The target was a bacterial PemK family transcriptional regulator.

Target sequence: MAGLICRGEIRWYKFSKPDKKRPVLVLTRATHIEYLKTVTVAPITSAIREVPSQVHLSIEDGLQNDCVVNLDHLRTVEKSHLGSLIATLSNDRLVEIKIAILYALGF

Starting nanobody, numbered sequentially along the chain: QVQLVESGGGSVQAGGSLRLSCAASGTTYLRVYEGWFRQAPGKEREGVAALNLISGRTYYADSVKGRFTVSLDNAKNTVYLQMNSLKPEDTALYYCAASLGSYYNRLSPSLYDYWGQGTQVTVSA

A model of the two together, with the target as the first chain:
Amino acid sequence: MAGLICRGEIRWYKFSKPDKKRPVLVLTRATHIEYLKTVTVAPITSAIREVPSQVHLSIEDGLQNDCVVNLDHLRTVEKSHLGSLIATLSNDRLVEIKIAILYALGF
Amino acid sequence: QVQLVESGGGSVQAGGSLRLSCAASGTTYLRVYEGWFRQAPGKEREGVAALNLISGRTYYADSVKGRFTVSLDNAKNTVYLQMNSLKPEDTALYYCAASLGSYYNRLSPSLYDYWGQGTQVTVSA
């Protein structure tokens, strides 16, 4: 069984198509996440495009290389299919994520 | 939208100091960076300094490191640029700007969405 999954965690996840193992950022709110079967995540990719819907991450965030969280590609995934923990974003970084989400969704 | 108003420009002799202010207002305040840019006559607009409004981290062009300091007064929603040890080559029209994105290239003018009108800084020999 998956252990406790928390918002702001970056975990491995294998997408079925294209079938590639990639990091994802867990976005689902903390107050209900333990009761949910699925969670919302955003993929992390090395394809940096410098747009407001992406948030730049680096070694300072616990990643090995410069990359971005892509808030244009939000996904719903099975919580039990999330892999091992890579890093946890700070609260400040999650505020930057919030801004990118609002931009990506047009709020 | 965000509205940005610069103030504090003026004339000083080389070695002097000036403090620029950028007051932000408007109905949308969700910004990641505020930055300072400058454009001298006949030259391209260039990044001077940037401040991450969330983390407080600062970034500077090599030409101003150690001389310029950017800071935020949250209570006034105002960003300051303290310019010390000014040189004639610092003469330019100075702009503040705001960006919605968490970018790699924090001093690139093309990544900033909102701009002030500019304030003139003149440094005489």
């Amino acid at each position: 069984m998956a252990g406790l999954i928390c918002r702001g965690e970056i975990r491995w996840y294998k997408f079925s198509k294209p079938d590639k193992k990639r990091p994802v950022l867990v976005l689902t709110r903390a107050t209900h996440i333990e009761y949910l079967k699925t969670v919302t995540v955003a993929p992390i990719t090395s394809a940096i495009r410098e747009v407001p819907s992406q948030v730049h991450l680096s070694i300072e965030d616990g990643l090995q290389n410069d990359c971005v969280v892509n808030l244009d590609h939000l996904r719903t995934v099975e919580k039990s299919h999330l892999g091992s923990l890579i890093a946890t974003l700070s609260n400040d970084r999650l505020v930057e994520i919030k801004i990118a989400i609002l931009y990506a969704l047009g709020f | 939208q965000v509205q940005l108003v610069e103030s504090g420009g003026g004339s000083v002799q080389a070695g002097g100091s000036l403090r620029l202010s950028c007051a932000a207002s408007g109905t949308t305040y969700l910004r990641v960076y505020e930055g300072w840019f400058r454009q001298a006559p006949g030259k391209e607009r260039e990044g001077v300094a940037a401040l991450n409004l969330i983390s407080g981290r600062t970034y500077y062009a090599d030409s101003v490191k150690g001389r310029f300091t950017v800071s935020l007064d949250n209570a006034k929603n105002t960003v300051y640029l303290q310019m010390n040890s000014l040189k004639p080559e610092d003469t330019a029209l100075y702009y503040c700007a705001a960006s919605l994105g968490s970018y790699y290239n924090r001093l690139s003018p093309s990544l900033y969405d909102y701009w002030g009108q500019g304030t003139q800084v003149t440094v005489s020999a």

All structures and binding outcomes described here were predicted by computation, and none was measured in an experiment.

## Trial 1: Arg106Lys

The Arg106Lys mutation, in the nanobody's CDR3 loop, left predicted affinity essentially unchanged. Arginine had made only glancing contact with the target's His56, and lysine did the same. Both side chains are long, flexible and positively charged, which probably made them interchangeable here. The starting design remained the template, the design on which the next mutation was made.

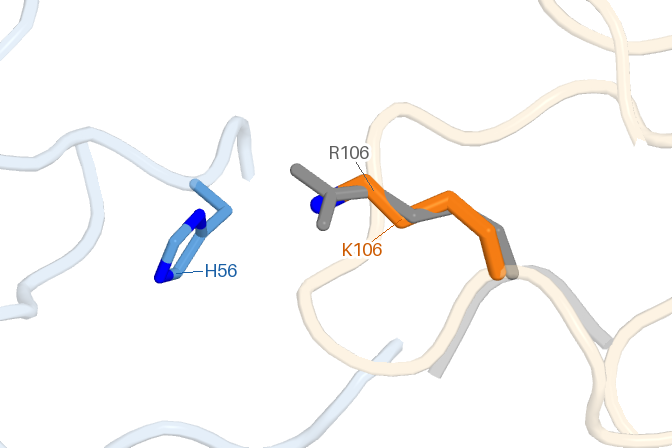
Arg106Lys beside target His56, with the old side chain in gray, the new one in orange and target residues in blue. Only one of the repeated predictions is pictured each time, with dashes for its possible hydrogen bonds; the text goes by what most predictions agree on, which may be fewer bonds.

## Trial 2: Tyr103Arg

With Tyr103Arg, also in CDR3, computed binding went down sharply. The binder's tyrosine had rested against a target loop comprising Glu50, Val51 and Pro52, whereas the arginine variant could not be placed reliably on the target. Aromatic rings fit well against proline and valine, and a flexible, charged chain was probably a poor substitute despite the nearby glutamate. Tyrosine stayed.

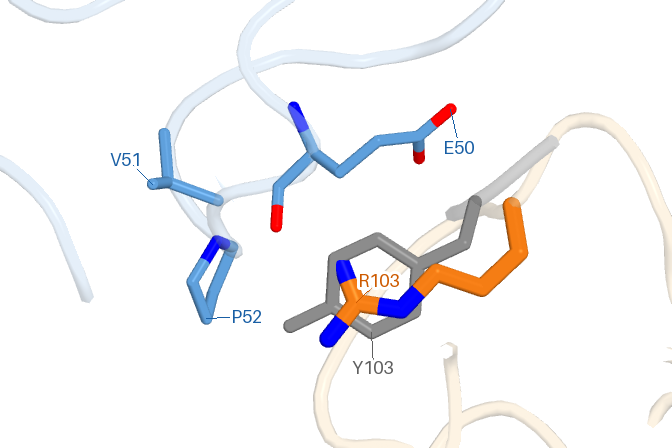
The binder's Tyr103Arg mutation with target Glu50, Val51 and Pro52.

## Trial 3: Leu100Ile

Leu100Ile in CDR3 increased predicted affinity. Leucine had only grazed the target's Pro52 and Ile99, while isoleucine settled against Pro52 and the target's own Tyr103, a helix residue. The two side chains are equal in size, but isoleucine branches closer to the backbone, so the gain probably came from a better match of shape to this nonpolar patch. The variant became the template.

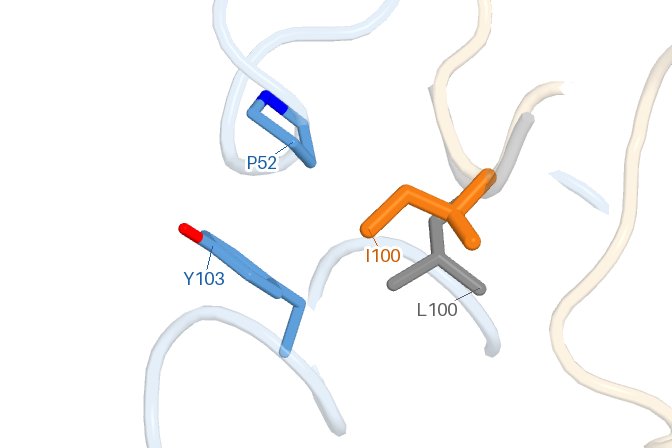
Leu100Ile with Pro52 and Tyr103 of the target.

## Trial 4: Leu30Lys and Leu111Gly

Leu30Lys in CDR1, combined with Leu111Gly in CDR3, was strongly disfavored by the calculation. In the template, Leu30 had lain against the target's Ile99 and Leu102, and Leu111 against its Glu50. The double mutant had no dependable binding position. Lysine brought a charge to a hydrophobic contact and glycine removed a side chain altogether, so either could have been responsible. Neither was kept.

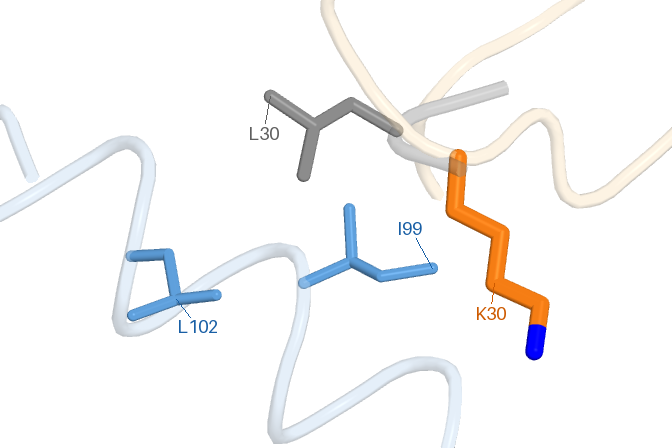
Leu30Lys with target Ile99 and Leu102.

## Trial 5: Arg106Asp

Arg106Asp made the nanobody much less likely to bind, by the model. Arginine's slight contact with target His56 hardly explained why the aspartate variant lacked a well-defined placement. Since lysine had been tolerated, charge was a plausible cause: CDR3 lay against the target's Glu50 and Asp66, which could repel an added carboxylate. The template kept its arginine.

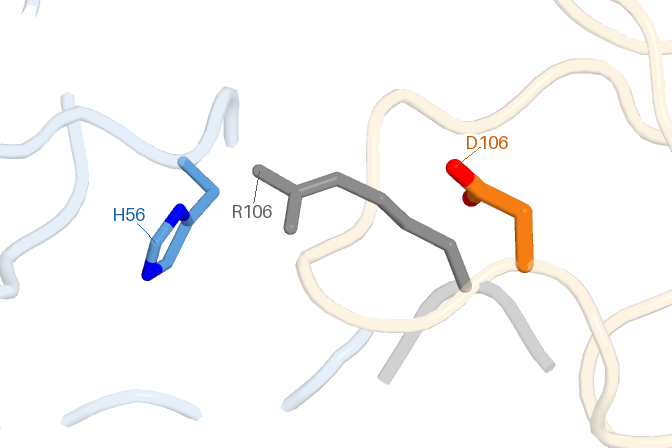
Arg106Asp near His56 of the target.

## Trial 6: Arg106Pro

Predicted affinity decreased with Arg106Pro. The light touch on target His56 gave way to no consistent contact, and the neighboring binder residues Tyr104 and Asn105 lost their backbone hydrogen bonds to target Glu50. Besides removing the positive charge, proline restricts the main chain, and it may have bent this part of CDR3 out of its bonding geometry. The mutation was dropped.

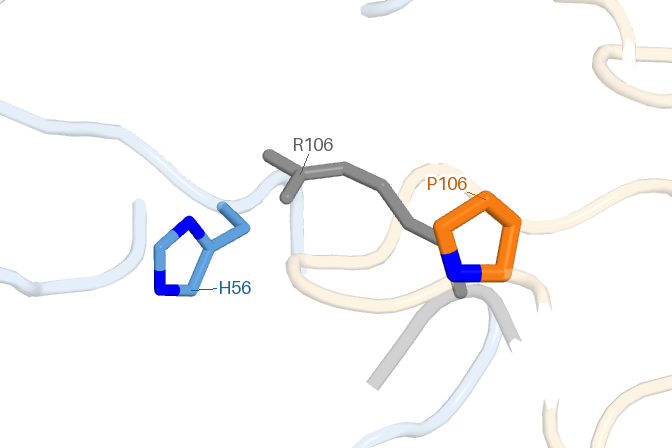
Arg106Pro shown with target His56.

## Trial 7: Ser55Thr

The calculation favored Ser55Thr, in CDR2. Serine had brushed the target's Asp92, and threonine brushed Asp92, Arg93 and Glu96 along the same helix. Elsewhere, the binder's Leu30 lost its contact with target Leu102. Threonine retains the hydroxyl and adds a methyl group, which may have filled a little space or steadied the loop, but such light contacts did not clearly explain the gain. Thr55 entered the template.

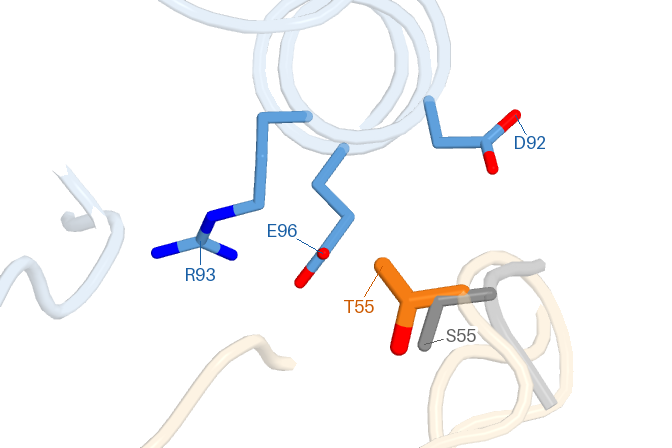
Ser55Thr with target Asp92, Arg93 and Glu96.

## Trial 8: Ile54Leu and Leu111Asn

Together, Ile54Leu in CDR2 and Leu111Asn in CDR3 were expected to hurt binding severely. Ile54 had fitted against the target's Asp92, Val95 and Glu96, and leucine kept the latter two but lost Asp92. At position 111, asparagine replaced leucine's packing against target Glu50 with a hydrogen bond. An exposed hydrogen bond competes with water and may not repay lost packing, although the two mutations' effects could not be separated. The template was unchanged.

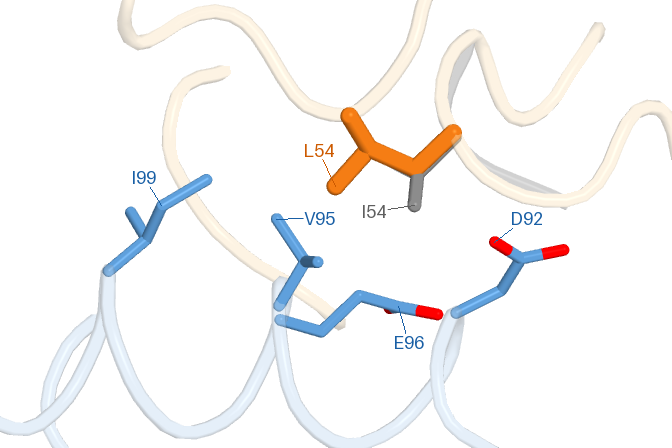
Ile54Leu with target Asp92, Val95, Glu96 and Ile99.

## Trial 9: Tyr104Ser

Computed binding went down with Tyr104Ser in CDR3. Tyrosine had spanned the target's Ile48, His56 and Asp66 and made a backbone hydrogen bond to Glu50. Serine preserved that bond and the His56 contact, and added another bond to Glu50, but no longer reached Ile48 or Asp66. The binder's Asn105 also lost a hydrogen bond to Glu50, and Arg106 lost one it had by then formed with His56. A long side chain seemed necessary to cover this surface and support its neighbors, and serine was not adopted.

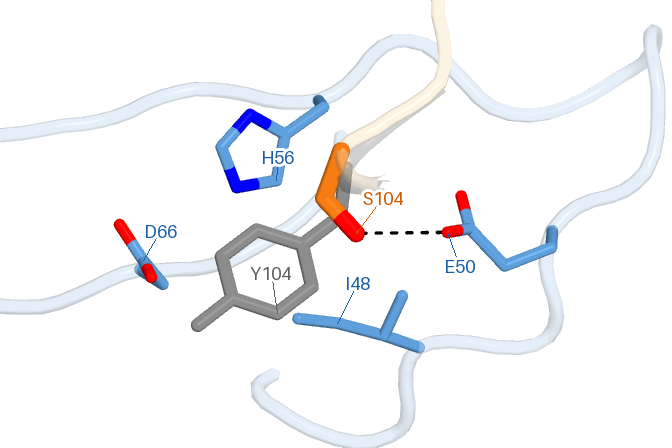
Tyr104Ser with target Ile48, Glu50, His56 and Asp66.

## Trial 10: Tyr103Phe and Leu111His

The CDR3 pair Tyr103Phe and Leu111His produced a large decrease in predicted affinity. The binder's Tyr103 had covered the target loop from Glu50 to Pro52, and Leu111 had also leaned on Glu50. With both replaced, the model found no convincing arrangement of the complex. Phenylalanine lacks only the hydroxyl, while histidine changes both shape and polarity, but the trial could not show which mattered. Both were discarded.

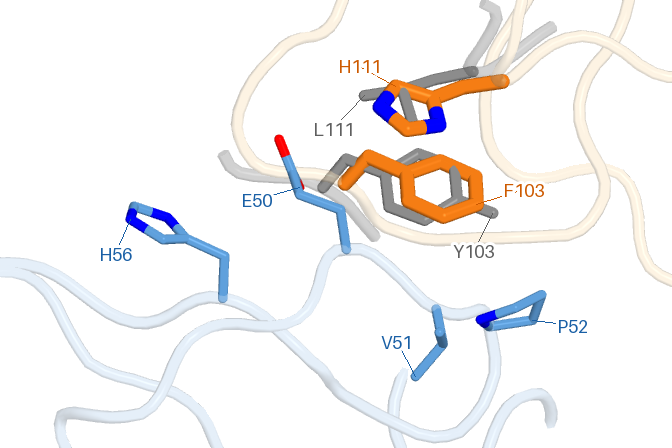
The binder's Tyr103Phe and Leu111His mutations with target Glu50, Val51, Pro52 and His56.

## Trial 11: Arg57Glu

Arg57Glu in CDR2 was disfavored by the calculation. Arginine had lain against the target's Glu60 and formed a salt bridge with it, whereas glutamate made no lasting contact with the target. The mutation removed both packing and charge pairing, and probably introduced repulsion between the carboxylates. Arg57 was retained.

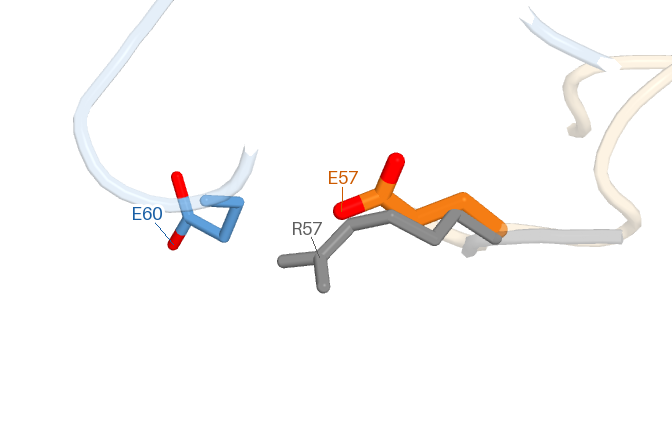
Arg57Glu and the target's Glu60.

## Trial 12: Ile54Leu and Ser102Thr

When Ile54Leu in CDR2 was paired with Ser102Thr in CDR3, computed binding fell steeply. Ile54 had contacted the target's Asp92, Val95 and Glu96. Ser102 had nestled against target Val55 and Glu96, hydrogen bonding to Glu96 and, backbone to backbone, to His56. The variant could not be positioned with any certainty. Threonine's extra methyl group may have crowded this closely fitted site, but Ile54Leu had also been part of an earlier disfavored pair and could equally have contributed. Neither mutation went forward.

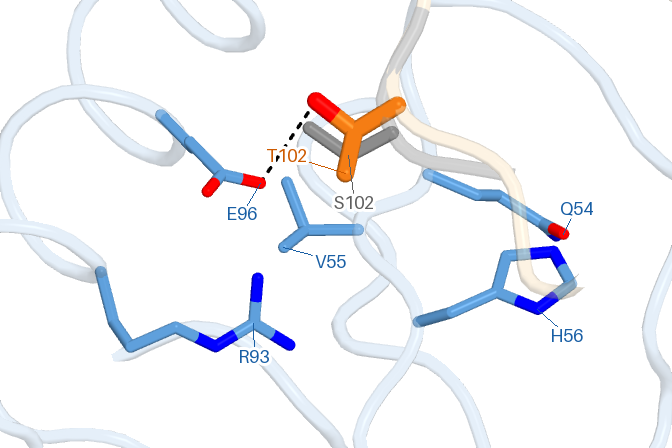
Ser102Thr with target Gln54, Val55, His56, Arg93 and Glu96.

## Trial 13: Arg31Phe and Tyr104Arg

Arg31Phe in CDR1 and Tyr104Arg in CDR3 together made the nanobody more likely to bind, by the model. Position 31 only skimmed the target's Ile99, before and after. Arg104 reproduced tyrosine's contacts with target Ile48, His56 and Asp66, along with the backbone hydrogen bond to Glu50. Arginine offered the reach that serine had lacked, and its charge may have suited the acidic surroundings, although no salt bridge appeared. The unchanged contacts did not reveal which mutation was responsible, and both joined the template.

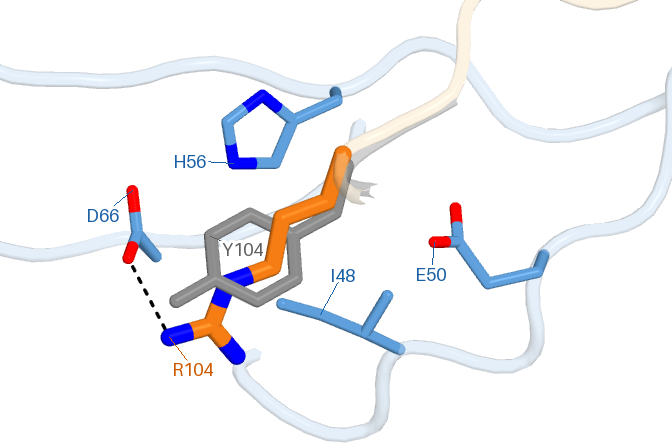
Tyr104Arg with target Ile48, Glu50, His56 and Asp66.

## Trial 14: Arg57Trp

Arg57Trp made no appreciable difference to computed binding. The salt bridge to target Glu60 disappeared, but tryptophan lay against both Glu60 and the target's Arg93. Its broad ring apparently made up in packing what was lost in charge pairing, something glutamate had not done. With no clear gain, the template kept Arg57.

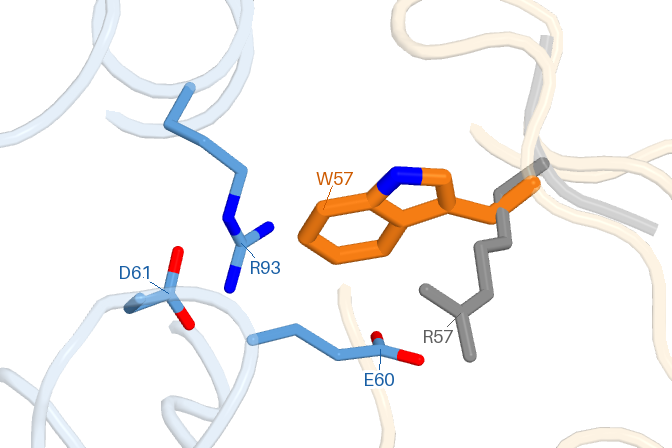
Arg57Trp with target Glu60, Asp61 and Arg93.

## Trial 15: Gly101Glu

Gly101Glu in CDR3 was expected to hurt binding greatly. Glycine had been in only marginal contact with target Pro52, and the glutamate variant gave no trustworthy model of the complex. The position lay between the binder's Ile100 and Ser102, both held close to the target, so there may have been no room for a side chain. An unwelcome negative charge or the loss of glycine's backbone freedom was also possible. Glycine remained.

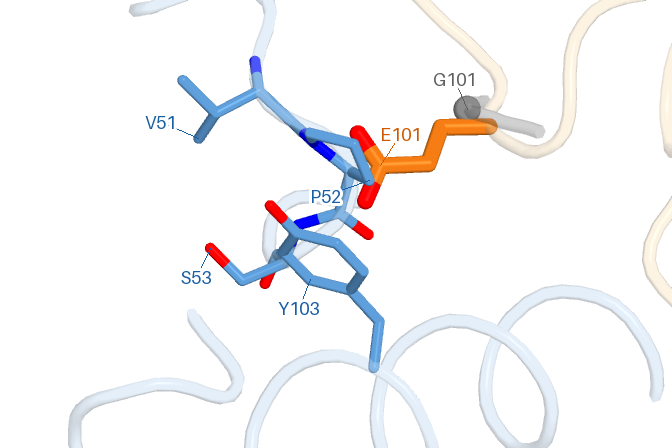
Gly101Glu, with the variant laid onto the earlier design's pose, beside target Val51, Pro52, Ser53 and Tyr103.

## Trial 16: Ile100Phe

The Ile100Phe mutation in CDR3 decreased predicted affinity. Isoleucine's close fit against the target's Pro52 and Tyr103 was replaced by a faint contact with its Ile99. Like leucine before it, phenylalanine is hydrophobic but does not branch next to the backbone, which suggested that shape mattered more here than nonpolar bulk. Ile100 stayed in the template.

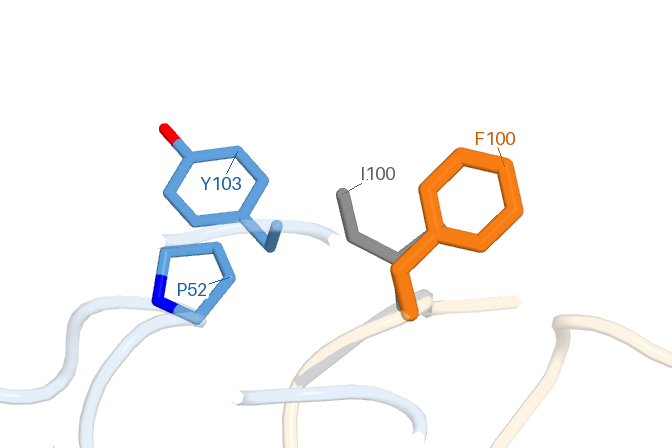
Ile100Phe with Pro52 and Tyr103 of the target.

## Trial 17: Ile54Asn

By the model, Ile54Asn in CDR2 made the nanobody less likely to bind. Asparagine still met the target's Val95 and Glu96 but, like leucine, lost Asp92. The binder's Thr55 gained packing against target Arg93, and Ser102 gained a hydrogen bond to it, without making up the deficit. Isoleucine probably fitted the helix better, and a polar amide is a poor partner for valine. The mutation was not kept.

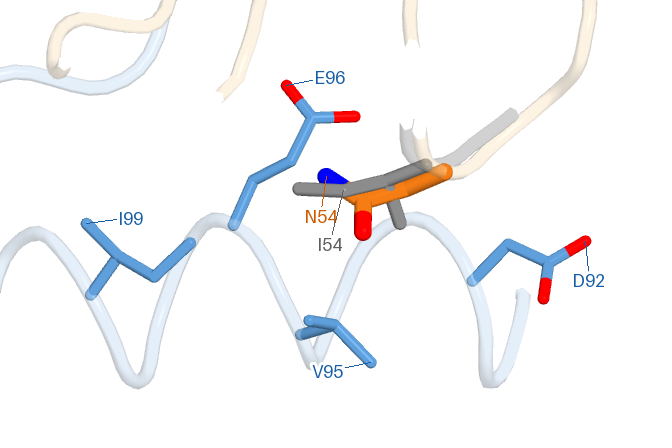
Ile54Asn with target Asp92, Val95, Glu96 and Ile99.

## The resulting design and the target's preferences

The best design was the template from trial 13, carrying Arg31Phe, Ser55Thr, Leu100Ile and Tyr104Arg. Its predicted affinity was far higher than that of the starting nanobody, and its interface was modelled with confidence.

Final sequence: QVQLVESGGGSVQAGGSLRLSCAASGTTYLFVYEGWFRQAPGKEREGVAALNLITGRTYYADSVKGRFTVSLDNAKNTVYLQMNSLKPEDTALYYCAASIGSYRNRLSPSLYDYWGQGTQVTVSA

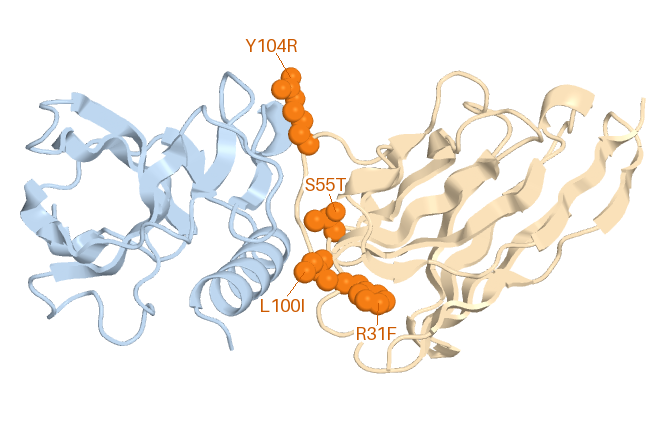
The final complex, with the target in pale blue, the binder in pale orange and the side chains that differ from the start as orange spheres.

CDR3 carried most of the modelled interface. The predictions favored isoleucine at binder position 100, against the target's Pro52 and Tyr103, followed by glycine at 101. Ser102 bonded to target His56 and Glu96, and the binder's Tyr103 covered Glu50 and Val51. Position 104 was best served by a long side chain, tyrosine or arginine, reaching target Ile48, His56 and Asp66, while residues 104 and 105 made backbone hydrogen bonds to Glu50. At 106, the calculation preferred arginine or lysine.

On the target helix, the favored design set binder Val32 against Glu96 and Ile99, Asn52 in a hydrogen bond with Glu96, and Ile54 against Asp92, Val95 and Glu96, with threonine preferred to serine at 55. Target Glu60 was met about equally well by arginine or tryptophan at binder position 57.

The predictions argued against acidic residues at 57, 101 and 106, proline at 106, serine at 104, arginine at 103, phenylalanine at 100 and asparagine at 54. Every variant that replaced Leu30, Ser102 or Leu111 was also strongly disfavored, though always with a second mutation present. Overall, the model favored closely fitted nonpolar side chains, an undisturbed CDR3 backbone and no added negative charge against this largely acidic surface.